# Substitutions in a minibinder against an antitoxin toxin-binding domain

The starting design was a helical minibinder of 93 residues that lay with its third helix against the target, an antitoxin Xre/MbcA/ParS-like toxin-binding domain-containing protein from Verrucomicrobiota.

Target sequence: MTKVTESPATVYQATPRTIKSGPALMEWRRERGISRKLFAEMADFSERKLATYEKAMDIPEKVQRPITETVHLIQALTDLAGDSEALADWLHTPNPAFGKATPISLITAGESHQLWEMVHQLRQGTFQ

Starting binder: DKLEKEIEEKLKKLYDEYVEIAEEYEENKVKAQFGDNPELYKKKVEKVKKKLEEKEKEIQKFLADLKKNYPKESENFNSLIFQLKVAMVLFRN

Computed backbone of the complex, before any changes:
Amino acid sequence: MTKVTESPATVYQATPRTIKSGPALMEWRRERGISRKLFAEMADFSERKLATYEKAMDIPEKVQRPITETVHLIQALTDLAGDSEALADWLHTPNPAFGKATPISLITAGESHQLWEMVHQLRQGTFQ
Amino acid sequence: DKLEKEIEEKLKKLYDEYVEIAEEYEENKVKAQFGDNPELYKKKVEKVKKKLEEKEKEIQKFLADLKKNYPKESENFNSLIFQLKVAMVLFRN
Repeated sequence: MTKVTESPATVYQATPRTIKSGPALMEWRRERGISRKLFAEMADFSERKLATYEKAMDIPEKVQRPITETVHLIQALTDLAGDSEALADWLHTPNPAFGKATPISLITAGESHQLWEMVHQLRQGTFQ
Repeated sequence: DKLEKEIEEKLKKLYDEYVEIAEEYEENKVKAQFGDNPELYKKKVEKVKKKLEEKEKEIQKFLADLKKNYPKESENFNSLIFQLKVAMVLFRN
């Protein structure tokens, strides 16, 4: 499935399919206003671990998949939410549709597929 | 500023009203499945579903009018607008 990347108000580089270098990850995140804390929460890493990965010239292979998946989920959610602040607010707000759990807690519980189903439905788009 | 406050209050009101109907919908679905009088609650599920659909149309109209008439101002409410859209998608089933 192709990830939808919408142009933001600011001109950004397109989100690559895979981010293999720590500095590239840090630049991608900062350019989009995504804090290290937020990214770490969504990837289920400590901030310290993420900082270590961002300093590495080559991100360890064992964590490249969760990092890439987190990058793509953030991009999809940010495109739908309109900006990174709206995404952060929504991620940390208890949601009645999730039994009053926060969306971030679904990610840390390994249930991110529910968020992807939601993304799919929003993109198919009864909301013009 | 006064306009933005009115927009914010309306978005919050629409969200609260939608969630209230959606919670009633979910409660009645549970009672229709596991309750003491399933046929009564199956009828209530259909009534509440119609209320939910009507509220969804009201919300969609408001969002469309907001984007058309106040496109720059609407950018200040991305979080509330996203919460509304997500609620409608997730409770639609």

Every structure and outcome described here reflects a computed prediction of the interface, and none was measured at the bench.

Along that helix, binder Phe82 rested against target Leu80, Ala81 and Trp90, binder Val86 against target Trp90 and Met118, and binder Val89 against target Gln121, Leu122 and Phe127. Two target loops extended this largely nonpolar site. Binder Val19, Leu90 and Phe91 met the loop carrying Pro96 and Ala97, while binder Gln60, Lys85 and Met88 gathered around Phe127 on the other.

## Round 1: F91H + N93L

Binder Phe91, which lay against target Pro96 and Ala97, became histidine, and binder Asn93, which grazed target Gln121, became leucine. The pair was expected to hurt, leaving the starting design as the current lead. Leu93 reached target Glu117, Met118 and Gln121, but His91 held no steady contact. The added packing apparently could not offset a more polar ring at position 91.

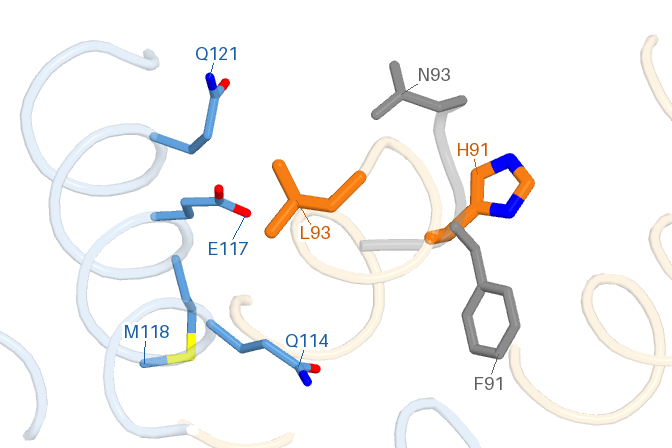
F91H + N93L near target Glu117, Met118 and Gln121, with the old binder overlaid on the new pose; old side chains are gray, new ones orange and target residues blue. The close-ups each come from a single predicted structure, whose polar contacts are dashed; the text follows the consensus of the predictions, so the two can differ.

## Round 2: K85V + V89S

Binder Lys85 and Val89 both touched target Phe127, with the valine also meeting target Gln121 and Leu122. Changing them to valine and serine gave what was expected to be a much weaker binder. Val85 kept its contact, while Ser89 hydrogen-bonded to Gln121 and touched Leu122 but lost Phe127. A hydrogen bond was probably poor compensation for nonpolar coverage here.

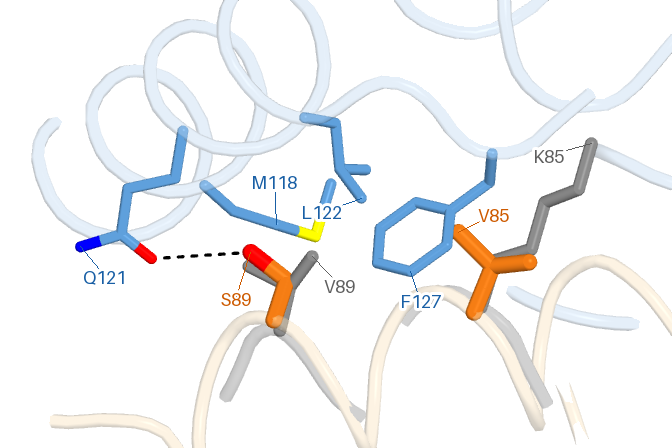
K85V + V89S beside target Met118, Gln121, Leu122 and Phe127.

## Round 3: V19A + R92V

Two binder side chains were shortened: Val19, which sat on target Pro96, and Arg92, which brushed target Thr126 and Phe127. This was expected to hurt. Neither Ala19 nor Val92 touched the target consistently, presumably because they fell short of the loops.

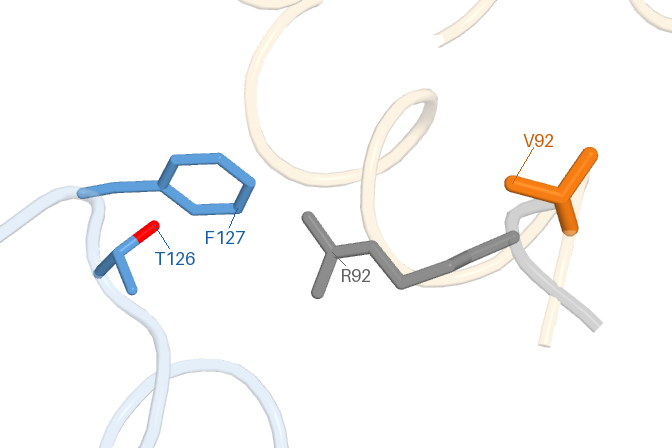
R92V with target Thr126 and Phe127.

## Round 4: Q60E + F91E

Glutamate replaced both binder Gln60, a neighbor of target Phe127, and binder Phe91, which covered target Pro96 and Ala97. A far weaker binder was expected. Glu60 lost its contact and Glu91 only skimmed its loop, although binder Glu23 gained a salt bridge to target Lys100. Carboxylates are costly to strip of water, which may explain their poor fit beside these nonpolar groups.

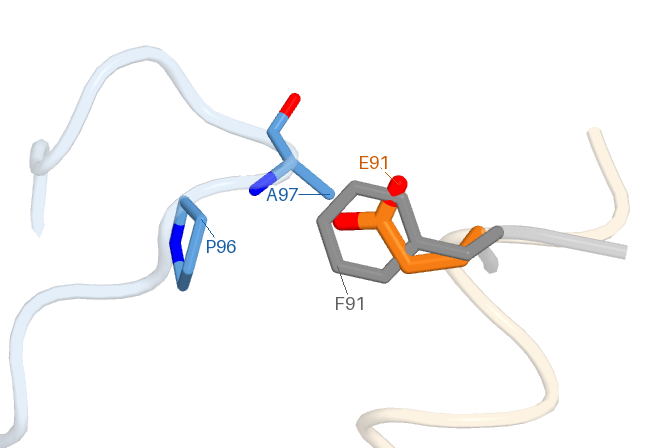
F91E with target Pro96 and Ala97.

## Round 5: A87V + L90H

Binder Ala87, which had no steady partner, became valine, and binder Leu90, which touched target Ala97, Phe98 and Met118, became histidine. Together they were expected to help, and the variant became the current lead. Val87 reached target Pro96, whereas His90 retained only Ala97. The new nonpolar contact may have outweighed those lost, or histidine may have suited the loop's edge; neither substitution was tested alone.

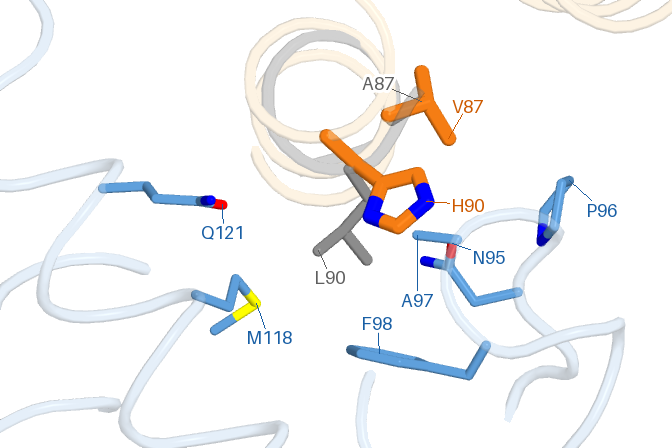
A87V + L90H near target Pro96, Ala97, Phe98 and Met118.

## Round 6: K12E + N78R

This round reversed the charge of binder Lys12, which made no lasting target contact, and put arginine in place of binder Asn78, a hydrogen-bond partner of target Asp83. The result was expected to be a weaker binder than the current lead. Arg78 bonded to the backbone of target Asp79 and lay against target Ala81 and Gly82. Binder Ser79 lost target Ala86 and Asp89 while other contacts formed, suggesting that the long arginine shifted the helix's seating.

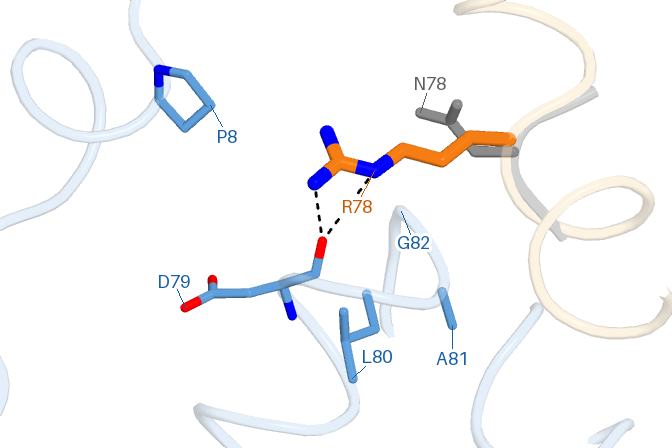
N78R near target Asp79, Ala81 and Gly82, with the old binder overlaid on the new pose.

## Round 7: V19E + E75P

Binder Val19, on target Pro96, became glutamate, and binder Glu75, lightly touching target Asp83, became proline. These substitutions were expected to hurt. Glu19 still met Pro96 and Pro75 met target Glu85, but binder Phe91 lost target Ala97. A charge beside the nonpolar loop or a proline straining the third helix could each have contributed.

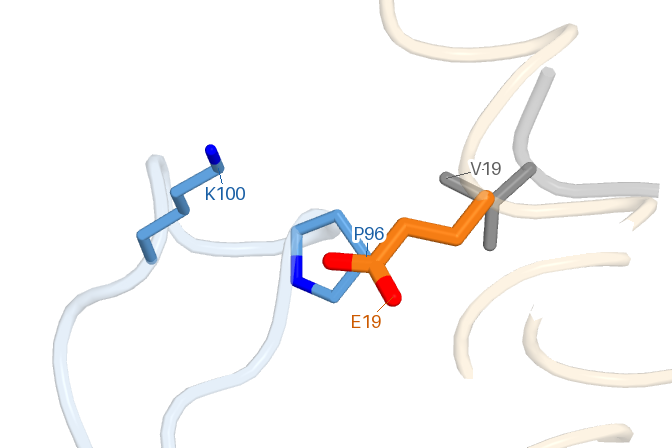
V19E with target Pro96 and Lys100.

## Round 8: F82Y + V89N

In the current lead, binder Phe82 contacted target Leu80, Ala81, Trp90 and Leu122, and binder Val89 contacted target Gln121 and Leu122. Introducing tyrosine and asparagine was expected to hurt badly. The binder could no longer be placed with confidence, so no new contacts could be assigned. Adding polar groups at two hydrophobic positions was the likely cause.

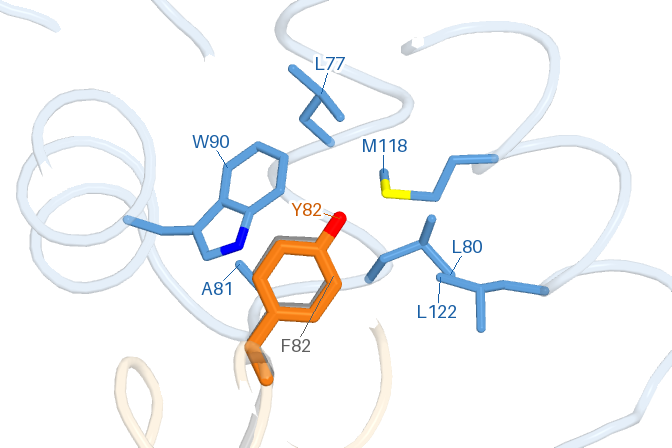
F82Y among target Leu80, Ala81, Trp90 and Leu122.

## Round 9: F82Y + K85R

Tyrosine again replaced binder Phe82 in the patch around target Trp90, now with arginine for binder Lys85, which leaned on target Phe127. This too was expected to be a much weaker binder, and its position on the target was uncertain. With binder Val89 intact, suspicion fell on the shared tyrosine, although arginine may have added its own cost.

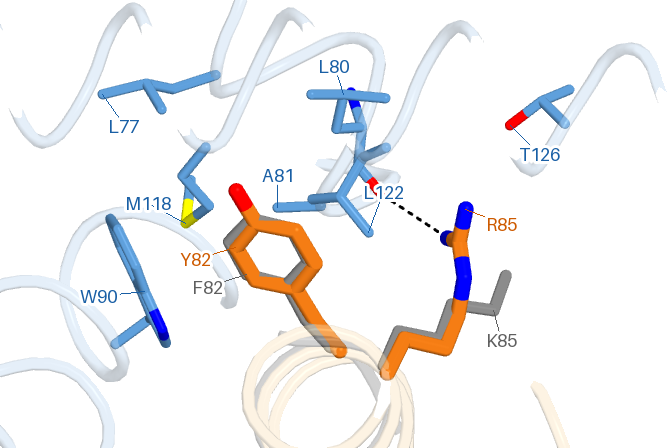
F82Y + K85R near target Leu80, Trp90, Leu122 and Thr126.

## Round 10: V19Y + F82V

Binder Val19, beside target Pro96, grew to tyrosine, while binder Phe82, spanning target Leu80, Ala81, Trp90 and Leu122, shrank to valine. The exchange was expected to hurt. Tyr19 stayed on Pro96, but Val82 lost both leucines. Valine probably underfilled the patch, and new hydrogen bonds from binder Gln83 to target Trp90 and the Pro94 backbone did not rescue the variant.

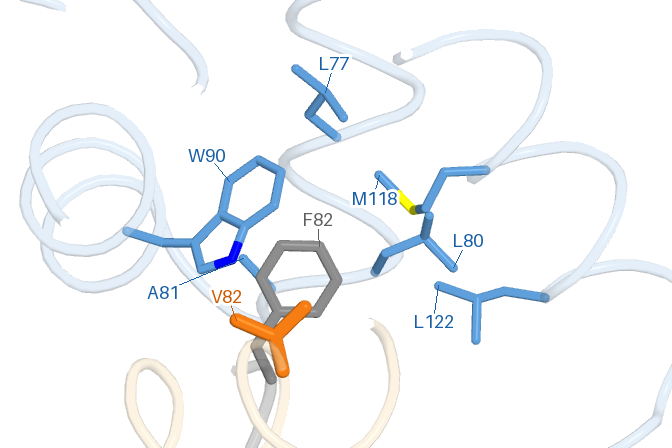
F82V with target Leu80, Ala81, Trp90 and Leu122.

## Round 11: V89L + F91I

Leucine replaced binder Val89, next to target Gln121 and Leu122, and isoleucine replaced binder Phe91, next to target Pro96 and Ala97. Binding was expected to stay about the same, and the current lead was kept. Leu89 added target Met118, while Ile91 had no steady contact and binder Val19 lost Pro96. Gains and losses may have cancelled, with both substituted positions remaining hydrophobic.

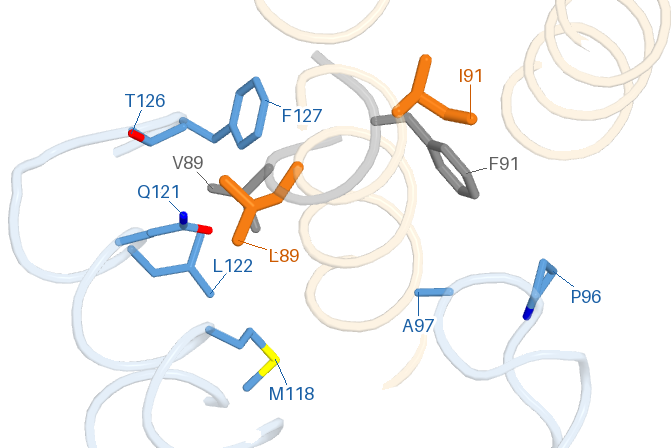
V89L + F91I near target Pro96, Ala97, Met118, Gln121 and Leu122.

## Round 12: A32L + S79A

Binder Ala32, without a regular target contact, became leucine. Binder Ser79, which touched target Ala86 and hydrogen-bonded to target Asp89, became alanine. The variant was expected to be a stronger binder and took over as the current lead.

Leu32 still had no steady partner, and Ala79 only grazed Ala86. Binder Gln83 gained hydrogen bonds to target Trp90 and Asn95, while binder Asn78, Val86 and Val87 lost target Asp83, Trp90 and Pro96, respectively. Alanine favors helices more than serine does and may have steadied this one, but the contacts alone did not explain the gain.

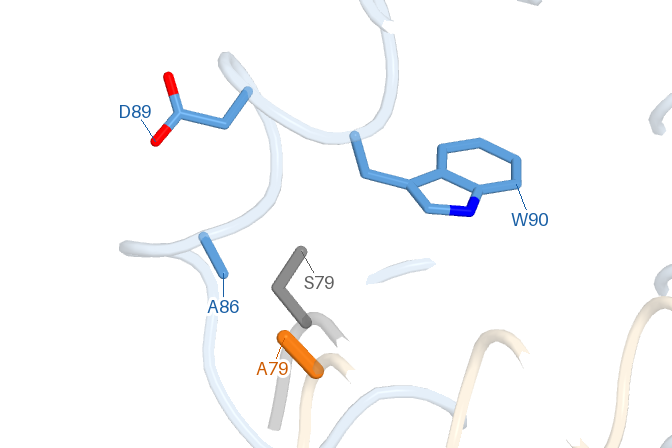
S79A with target Ala86, Asp89 and Trp90.

## Round 13: F82K + N93Q

Lysine took the place of binder Phe82, then resting on target Leu80, Ala81 and Trp90, and glutamine replaced the unengaged binder Asn93. The pair was expected to hurt severely. No reliable arrangement of the complex emerged, most plausibly because a charged amine had been directed into a hydrophobic patch.

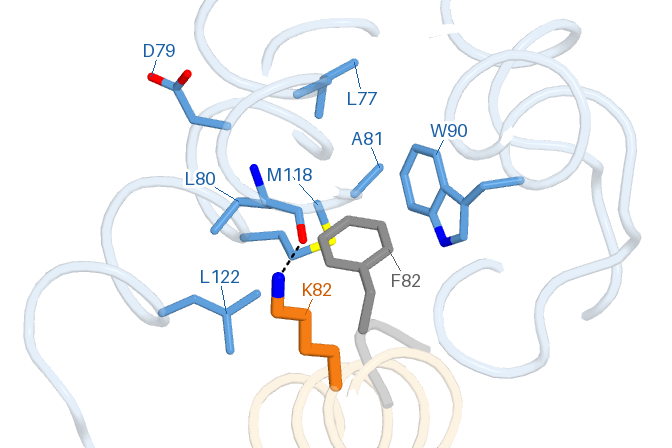
F82K among target Leu80, Ala81, Trp90 and Met118.

## Round 14: Q60S + F91R

Binder Gln60 lay on target Phe127, and binder Phe91 on target Pro96. With serine and arginine in their places, a weaker binder was expected. Ser60 scarcely reached Phe127, and Arg91 found no stable partner. Serine was probably too short, and arginine too polar for the proline surface.

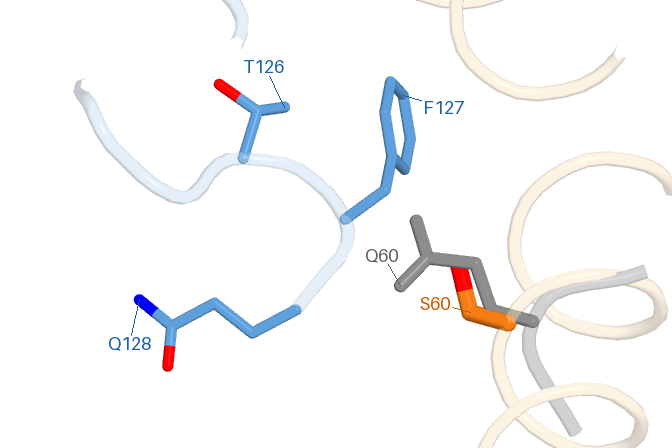
Q60S beside target Thr126, Phe127 and Gln128.

## Round 15: E23D + F82Y

Binder Glu23, salt-bridged to target Lys100, was shortened to aspartate, and binder Phe82, on target Leu80, Ala81 and Trp90, became tyrosine. The combination was expected to hurt greatly. Asp23 only brushed Lys100, whereas Tyr82 kept the ring's contacts and added target Leu122. Contact need not be favorable: burying the hydroxyl likely carried a penalty on top of the lost salt bridge.

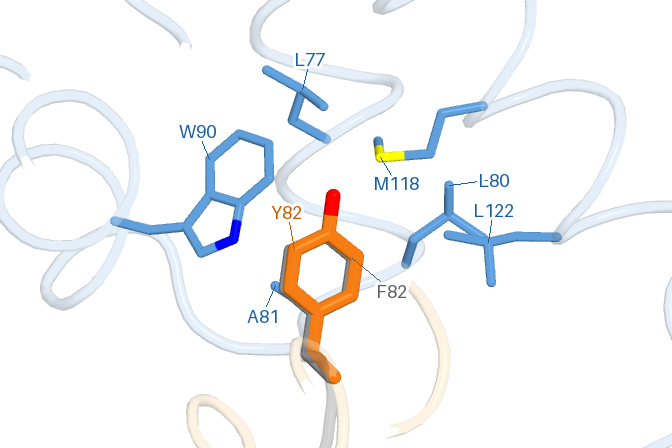
F82Y with target Leu80, Ala81, Trp90 and Leu122.

## Round 16: E23D + K85V

Aspartate again replaced binder Glu23, the partner of target Lys100, this time with valine for binder Lys85 beside target Phe127. The design was expected to be a weaker binder. Asp23 lost Lys100, probably for lack of reach, while Val85 stayed on Phe127. The decline was milder than in round 15, consistent with tyrosine at binder position 82 costing more than valine at 85.

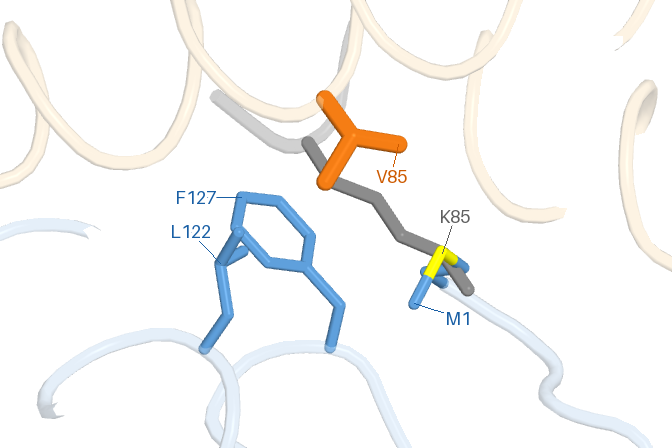
K85V near target Leu122 and Phe127.

## Round 17: F82K + V89N

Binder Phe82, against target Leu80, Ala81 and Trp90, became lysine, and binder Val89, against target Gln121, Leu122 and Phe127, became asparagine. A much weaker binder was expected, and no trustworthy placement was found. As in round 8, the hydrophobic center seemed unable to accommodate polar groups at both positions.

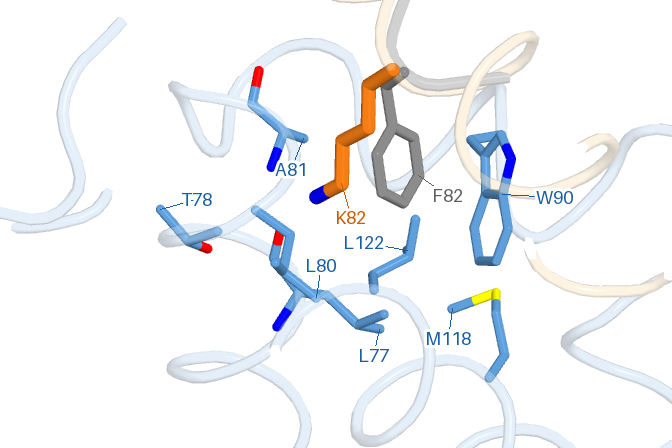
F82K near target Leu80, Ala81 and Trp90, with the variant overlaid on the earlier design's pose.

## Round 18: F82L + F91H

Leucine replaced binder Phe82 on target Leu80, Ala81 and Trp90, and histidine replaced binder Phe91 on target Pro96. This was expected to hurt, so the current lead stood. Leu82 kept the same neighbors, but His91 disengaged. Binder Glu23 also lost its salt bridge, and binder His90 its hydrogen bond to the backbone of target Ala97. Either thinner packing at 82 or a looser hold on the loop could have been responsible.

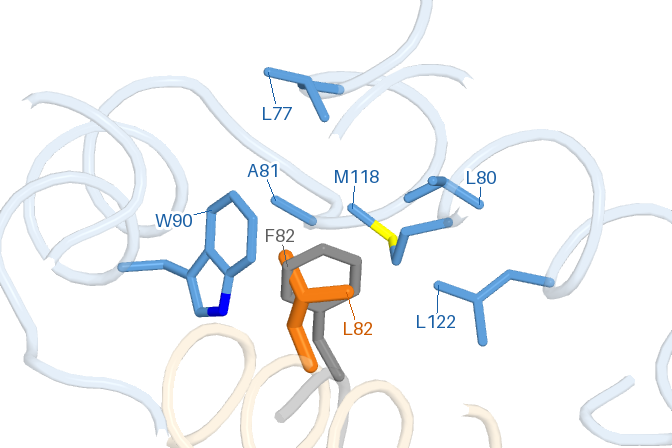
F82L among target Leu80, Ala81, Trp90 and Leu122.

## The final design: A32L + S79A + A87V + L90H

The best design came from round 12 and included the substitutions from round 5. It was expected to be a much stronger binder than the starting design, and its interface was predicted with confidence.

Final binder: DKLEKEIEEKLKKLYDEYVEIAEEYEENKVKLQFGDNPELYKKKVEKVKKKLEEKEKEIQKFLADLKKNYPKESENFNALIFQLKVVMVHFRN

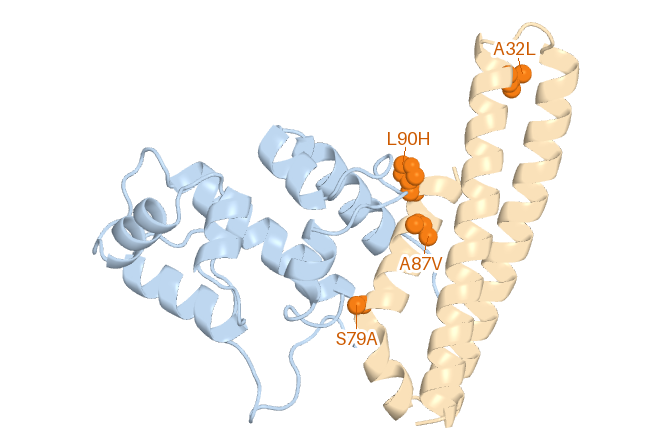
The whole final complex, with the target pale blue, the binder pale orange and the side chains that differ from the start as orange spheres.

## What this target wants from a binder

Because substitutions came in pairs, preferences at single positions remained inferences. Above all, the predictions favored a hydrophobic helix face, with phenylalanine at binder position 82 against target Leu80, Ala81 and Trp90. Variants with smaller nonpolar residues there fared worse, and those with tyrosine or lysine far worse. Binder position 89 suited valine or leucine against target Gln121 and Leu122, and the unvaried binder Val86 and Met88 covered target Met118 and Phe127.

At the target's Pro96 loop, the predictions favored binder Val19 and a nonpolar residue at 91, together with the Val87 and His90 pair. Around the rim, they favored side chains with reach: binder Glu23 for target Lys100, and binder Gln60 and Lys85 for target Phe127. Binder Ala79 with Leu32 was also preferred, in an arrangement where binder Gln83 hydrogen-bonded to target Trp90 and Asn95.

The predictions argued against polar or charged side chains at binder positions 82, 89 and 91, and against shortening the rim residues, even when a variant gained hydrogen bonds or packing elsewhere.